The target is an RHS repeat domain-containing protein from bacteria, possibly a single domain of it: TRITPDALGRAEKVQYPDGREVSYTYGKAGERRSITYPDGTTVFYGYDEQFRLSELKEGGRIITYGYDTVGRLCEKQFP

We start from this 71-residue minibinder: QNVRDAARRIYEEVKAEGKRQGLSPSEIRFMIRARFVVKLLREAAEKKLTQKELNARFEEFDEAVLEFENQ

Modelled complex:
């Protein structure tokens, strides 16, 4: 496995032994913002104002994750 | 339990369900990730994982799913 780091030392590209590679982007707080798979599909990660993961998005598909008042995860699915 | 074992269980469950419902391969992949995220977010809250630790879990998951898809 080979890792190509970005200017801040975070994995920007990872190449696996079988030759496939994925690439990543990150937000200012270091949170993952996207992954792009070898077939060109990209999954985006969305976060709430408290930097908790709240959304996965791929093309027109969206899954949201909500939290209750004490911070416990409530599963949610968007149409 | 390690990320790979959890990823395999989810992969097999979602693939079987998606096959019965006629879901496309891309829909199946998205559902696998969505379910893994549920398990990961519960662990993150319980263990108070940092963003760096979350990213490491995601990377392990990505590697595992790529291996399973290659089989």

The site is mostly a face of beta strands, where tyrosines and aliphatic side chains lie among charged residues. The binder meets it with helices 2 and 3. All structures and binding effects described here come from computation, not from experiment. Each mutant is compared with the parent sequence, meaning the best design so far.

We begin in helix 3 with Gln51Phe/Leu66Met, which is predicted to bind better. Gln51 touched the target's Glu31 and hydrogen-bonded to its backbone. The new ring gives up that bond but packs against target Ala29, Gly30, Glu31, Tyr47 and Phe51, suggesting a patch suited to an aromatic group. Met66, like the leucine, lies against target Tyr16 and Arg20. Either substitution could be responsible, and both enter the parent sequence.

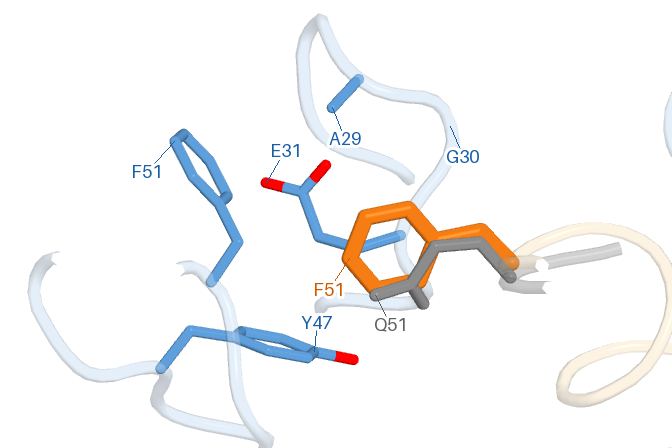
Gln51Phe beside target Ala29, Gly30, Glu31, Tyr47 and Phe51, with the old side chain gray, the new one orange and target residues blue. Only one of the repeated predictions is pictured each time, with dashes for its possible hydrogen bonds; only those that persist from model to model count as bonds in the text.

With Leu41Tyr/Asn55Phe, predicted affinity falls sharply. In helix 2, Tyr41 gains a hydrogen bond to target Tyr47 but loses the leucine's packing against Tyr65 and Leu73. In helix 3, Phe55 cannot replace the asparagine's hydrogen bond to the backbone of target Gly30.

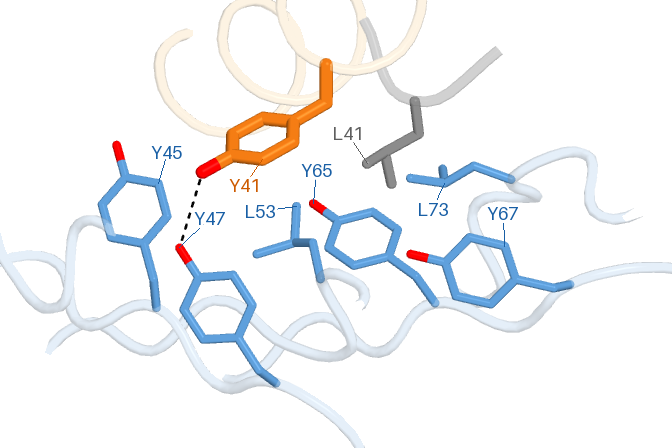
Leu41Tyr among target Tyr47, Leu53, Tyr65 and Leu73.

Ala34Trp/Phe51Tyr is strongly disfavored by the calculation. Ala34, in helix 2, sits against target Ile63, with its backbone hydrogen-bonded to Tyr65. Tryptophan reaches more of the target but loses that bond, perhaps by pushing the helix away. Tyr51 keeps most of the phenylalanine's packing.

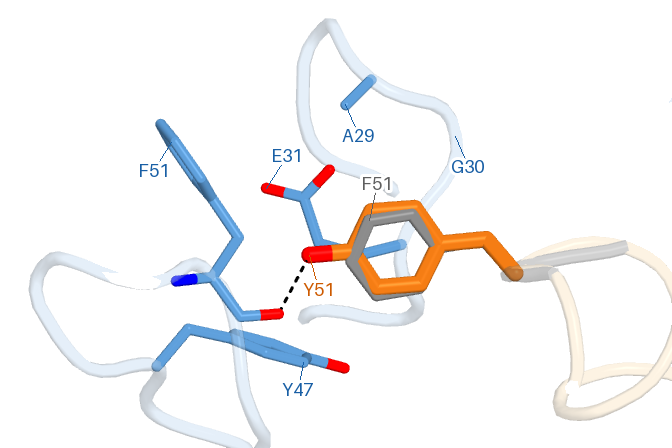
Phe51Tyr beside target Ala29, Glu31, Tyr47 and Phe51.

Next comes Asn55Thr/Met66Gln, a much poorer predicted binder. The shorter threonine loses the hydrogen bond to target Gly30. Glutamine keeps the methionine's contacts, though a polar amide may be less comfortable against target Tyr16.

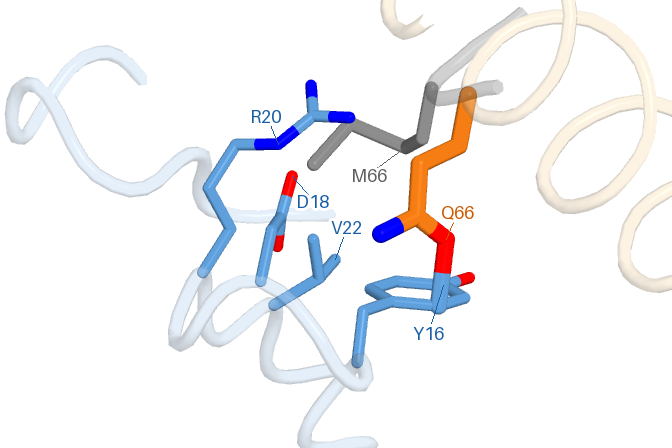
Met66Gln near target Tyr16 and Arg20.

In helix 2, Phe30Lys/Met31Tyr sends computed binding far down. Phe30 spreads across the target's Val43, Leu56, Lys57, Glu58, Arg61 and Ile63. Lysine abandons that packing and brings a positive charge close to Arg61. Neither residue at position 31 makes steady contact, so the lost ring is the likelier cause.

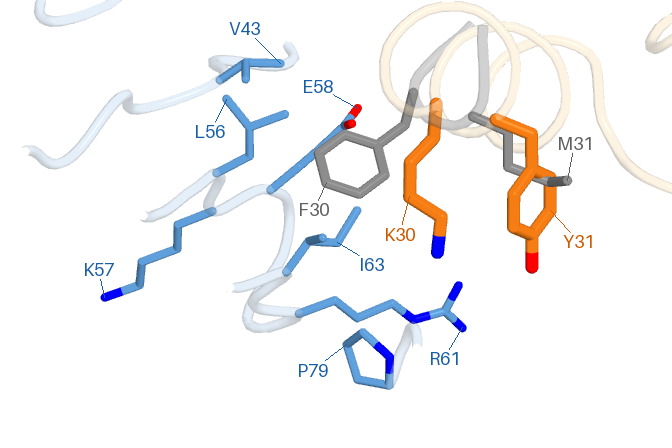
Phe30Lys/Met31Tyr, with target Val43, Leu56, Arg61 and Ile63.

Ala34Glu/Glu59Ala is predicted to bind much worse. Glu34 forms a salt bridge with target Lys76, but the backbone bond to Tyr65 disappears, and the binder's Val37 and Val38 lose some packing. Position 59, in helix 3, only grazes the target before and after.

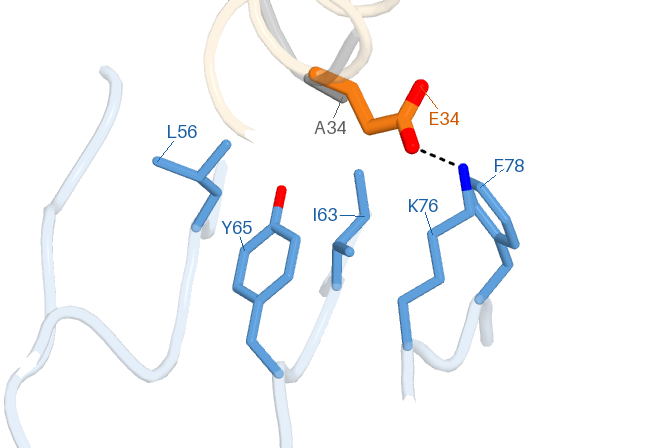
Ala34Glu near target Ile63, Tyr65, Lys76 and Phe78.

For Arg42Thr/Met66Gly, predicted affinity falls. Arg42, in helix 2, only brushes target Leu73 in the parent sequence, and threonine makes no lasting contact. Glycine removes the packing against target Tyr16 and Arg20, and may also loosen helix 3.

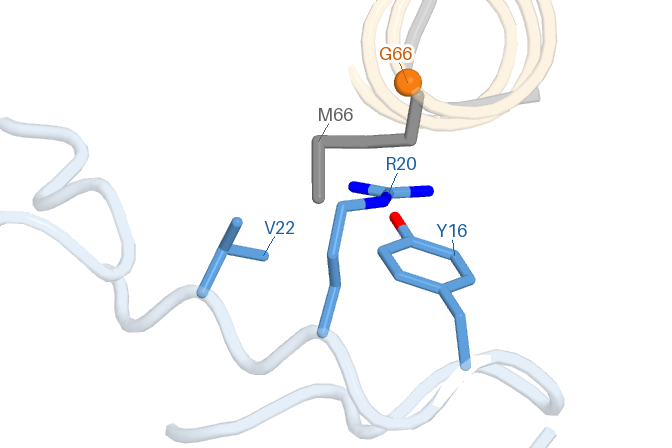
Met66Gly opposite target Tyr16, Arg20 and Val22.

The calculation disfavors Phe30His/Glu69Ile. The smaller, more polar histidine holds on to target Arg61 and Ile63 but lets go of the rest of the phenylalanine's patch. Near the end of helix 3, Ile69 forfeits the glutamate's salt bridge with target Arg20.

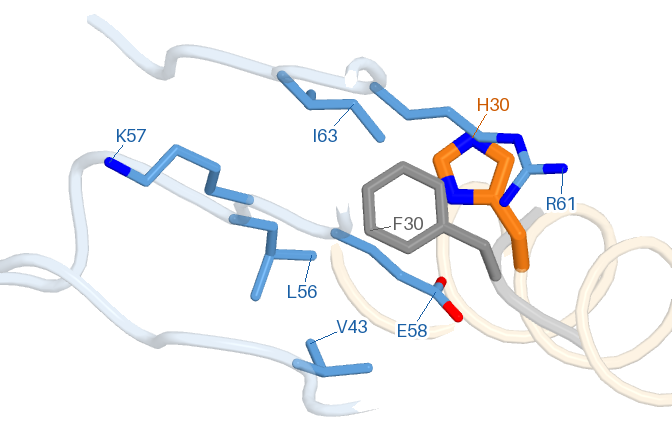
Phe30His with target Val43, Leu56, Arg61 and Ile63.

Phe30Ile/Asp62Glu is a poorer predicted binder. Isoleucine is hydrophobic, yet misses target Val43 and Lys57, so the ring's breadth probably matters. In helix 3, the longer Glu62 hydrogen-bonds to target Tyr37, giving up the aspartate's bond to Tyr24 and salt bridge with Arg32.

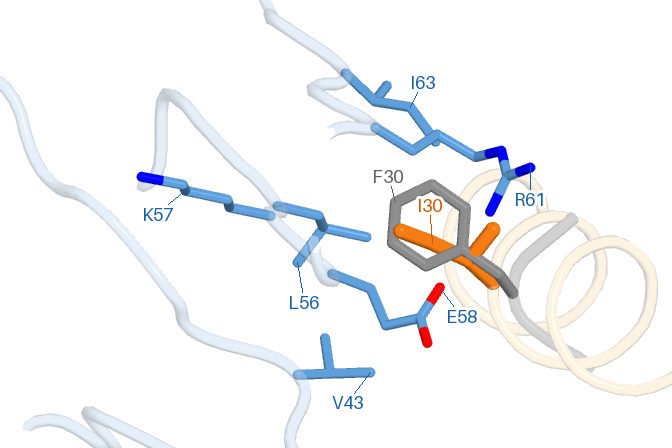
Phe30Ile with target Val43, Leu56, Lys57 and Ile63.

Computed binding goes down with Arg33Tyr/Arg42Tyr. Arg33, in helix 2, hydrogen-bonds to target Tyr37 and Tyr45 and packs on Leu56, but sits near the like charge of target Arg32. Tyrosine removes that repulsion and bonds to Arg32 and Tyr45, while losing Tyr37 and Leu56. Tyr42 settles against target Leu73. These mixed changes do not clearly explain the result.

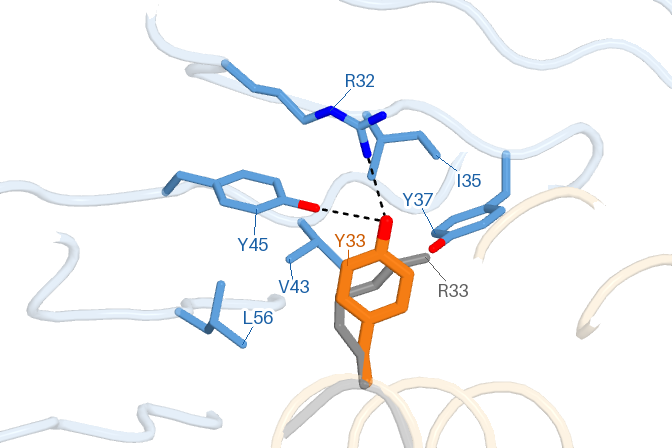
Arg33Tyr among target Arg32, Tyr37, Tyr45 and Leu56.

Phe30Lys/Met66Trp is predicted to bind far worse. Of the phenylalanine's partners, Lys30 retains only target Glu58. Trp66 extends its packing to target Tyr37 and Pro38, but any benefit appears too small to make up for the missing ring.

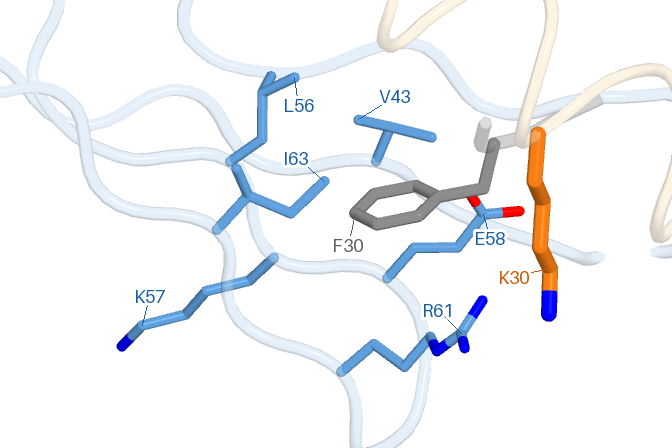
Phe30Lys opposite target Leu56, Glu58, Arg61 and Ile63.

With Ile32Arg/Met66Glu, predicted affinity drops. The binder's position 32, in helix 2, has no steady contact either way. Glu66 forms a salt bridge with target Arg20 but also approaches the negative Asp18, which may offset the gain.

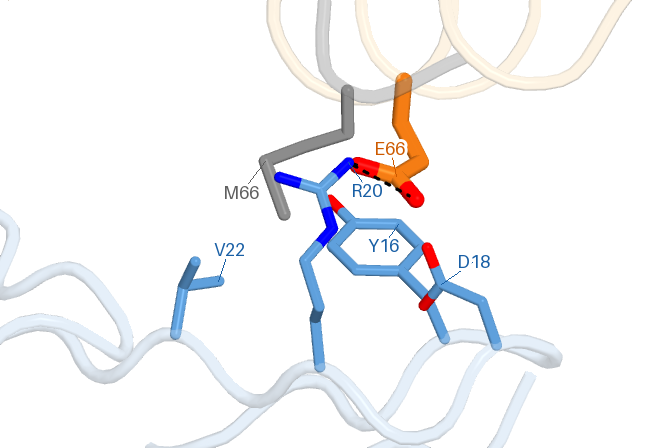
Met66Glu near target Tyr16, Asp18 and Arg20.

The calculation strongly disfavors Glu27Trp/Ala34Leu, both in helix 2. Trp27 still touches target Arg61 but cannot form the glutamate's salt bridge. Leu34 packs on target Ile63 and Tyr65, yet loses the backbone hydrogen bond, as tryptophan and glutamate did. Space here seems limited.

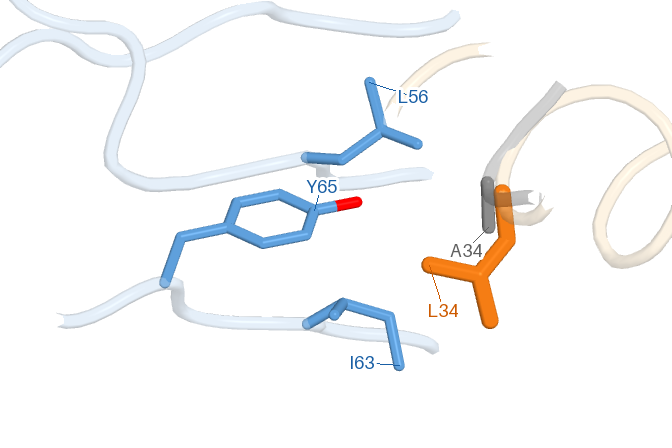
Ala34Leu beside target Leu56, Ile63 and Tyr65.

Arg29Lys/Phe58Glu leaves predicted binding about the same. In helix 2, Lys29 keeps the arginine's packing on target Tyr37 and adds a salt bridge to Asp39. In helix 3, Phe58 lay against target Arg32 and Tyr45; glutamate pairs with the first and hydrogen-bonds to the second. Some helix 2 contacts are lost, so gains and losses may cancel. The parent sequence stays.

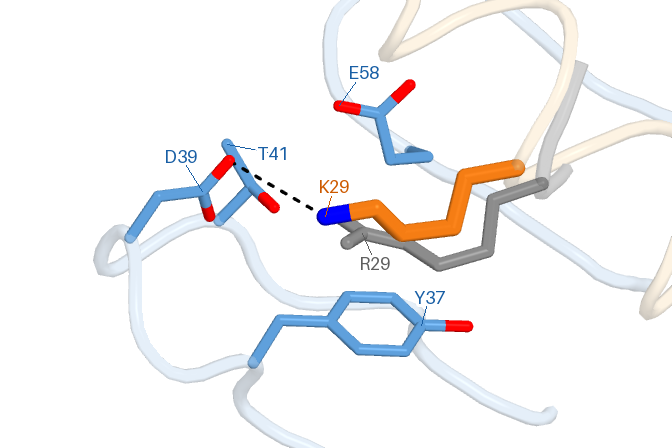
Arg29Lys near target Tyr37, Asp39 and Thr41.

Arg33Leu/Leu54Met is favored by the calculation. Leucine surrenders the arginine's hydrogen bonds, but removes the positive charge beside target Arg32 and packs on Val43 and Leu56. Compact nonpolar packing may be what tyrosine failed to offer. Position 54, in helix 3, has no steady target contact, though an indirect contribution remains possible. Both substitutions join the parent sequence.

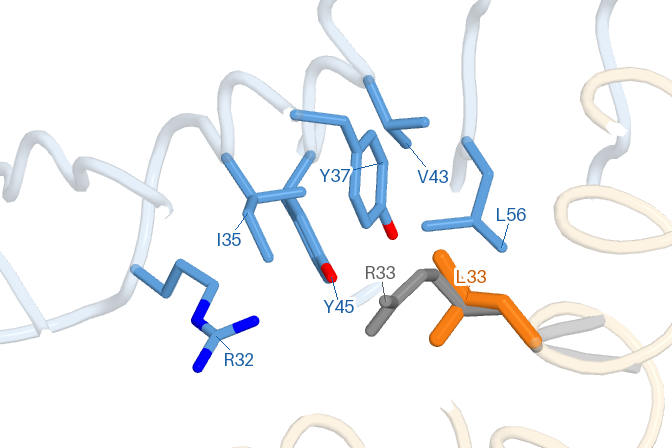
Arg33Leu among target Arg32, Val43, Tyr45 and Leu56.

Against this new parent, Met66Lys/Glu67Asp is predicted to bind worse. Lysine keeps target Tyr16 but loses Pro38 and Arg20, plausibly because the arginine repels it. Next door in helix 3, Asp67 loses the glutamate's faint contact with that same arginine.

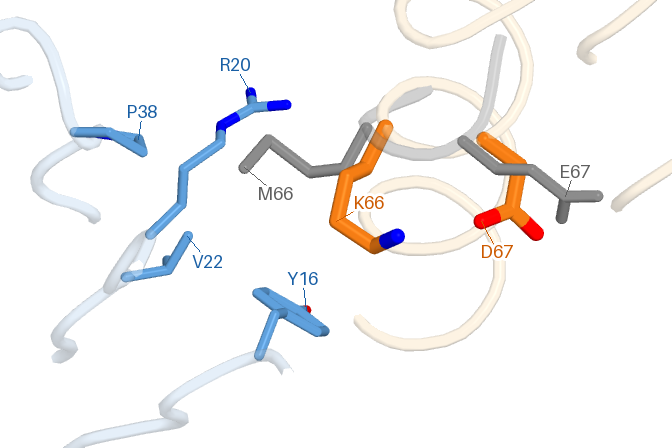
Met66Lys/Glu67Asp, with target Tyr16, Arg20 and Pro38.

The best design overall therefore carries Arg33Leu/Gln51Phe/Leu54Met/Leu66Met. It is a far better predicted binder than the start, with a confidently modelled interface: QNVRDAARRIYEEVKAEGKRQGLSPSEIRFMILARFVVKLLREAAEKKLTFKEMNARFEEFDEAVMEFENQ

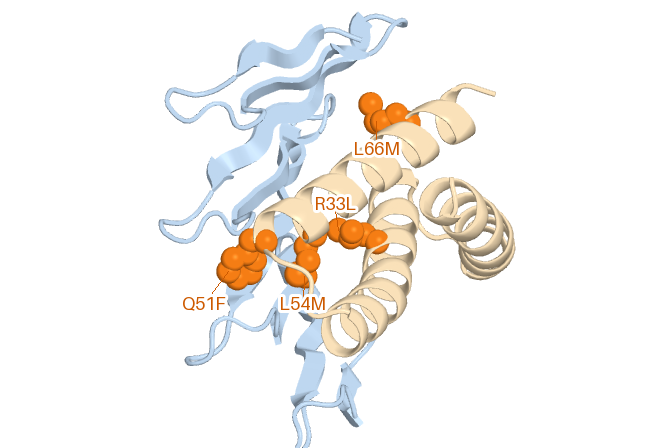
The final complex, with the target pale blue, the binder pale orange and side chains that differ from the start as orange spheres.

So what does this target want? Because substitutions came in pairs, individual preferences are inferences. Along helix 2, the predictions favor a nonpolar stripe over target Val43, Leu53, Leu56, Ile63, Tyr65 and Leu73: a broad aromatic ring at 30, leucine at 33, a small alanine at 34, and aliphatic Val37, Val38 and Leu41.

Along helix 3, they favor phenylalanine at 51 near target Tyr47, asparagine at 55 to reach the backbone of Gly30, aspartate at 62 for Tyr24 and Arg32, and a flexible, uncharged methionine at 66 against Tyr16. Glutamates at 27 and 69 complement target Arg61 and Arg20. Positions 29 and 58 appear more tolerant, at least when changed together.

The predictions argue against enlarging Ala34, replacing Phe30 or Asn55, and putting a charge or glycine at 66. They also discourage placing positive side chains beside the target's arginines at positions 30, 33 and 66.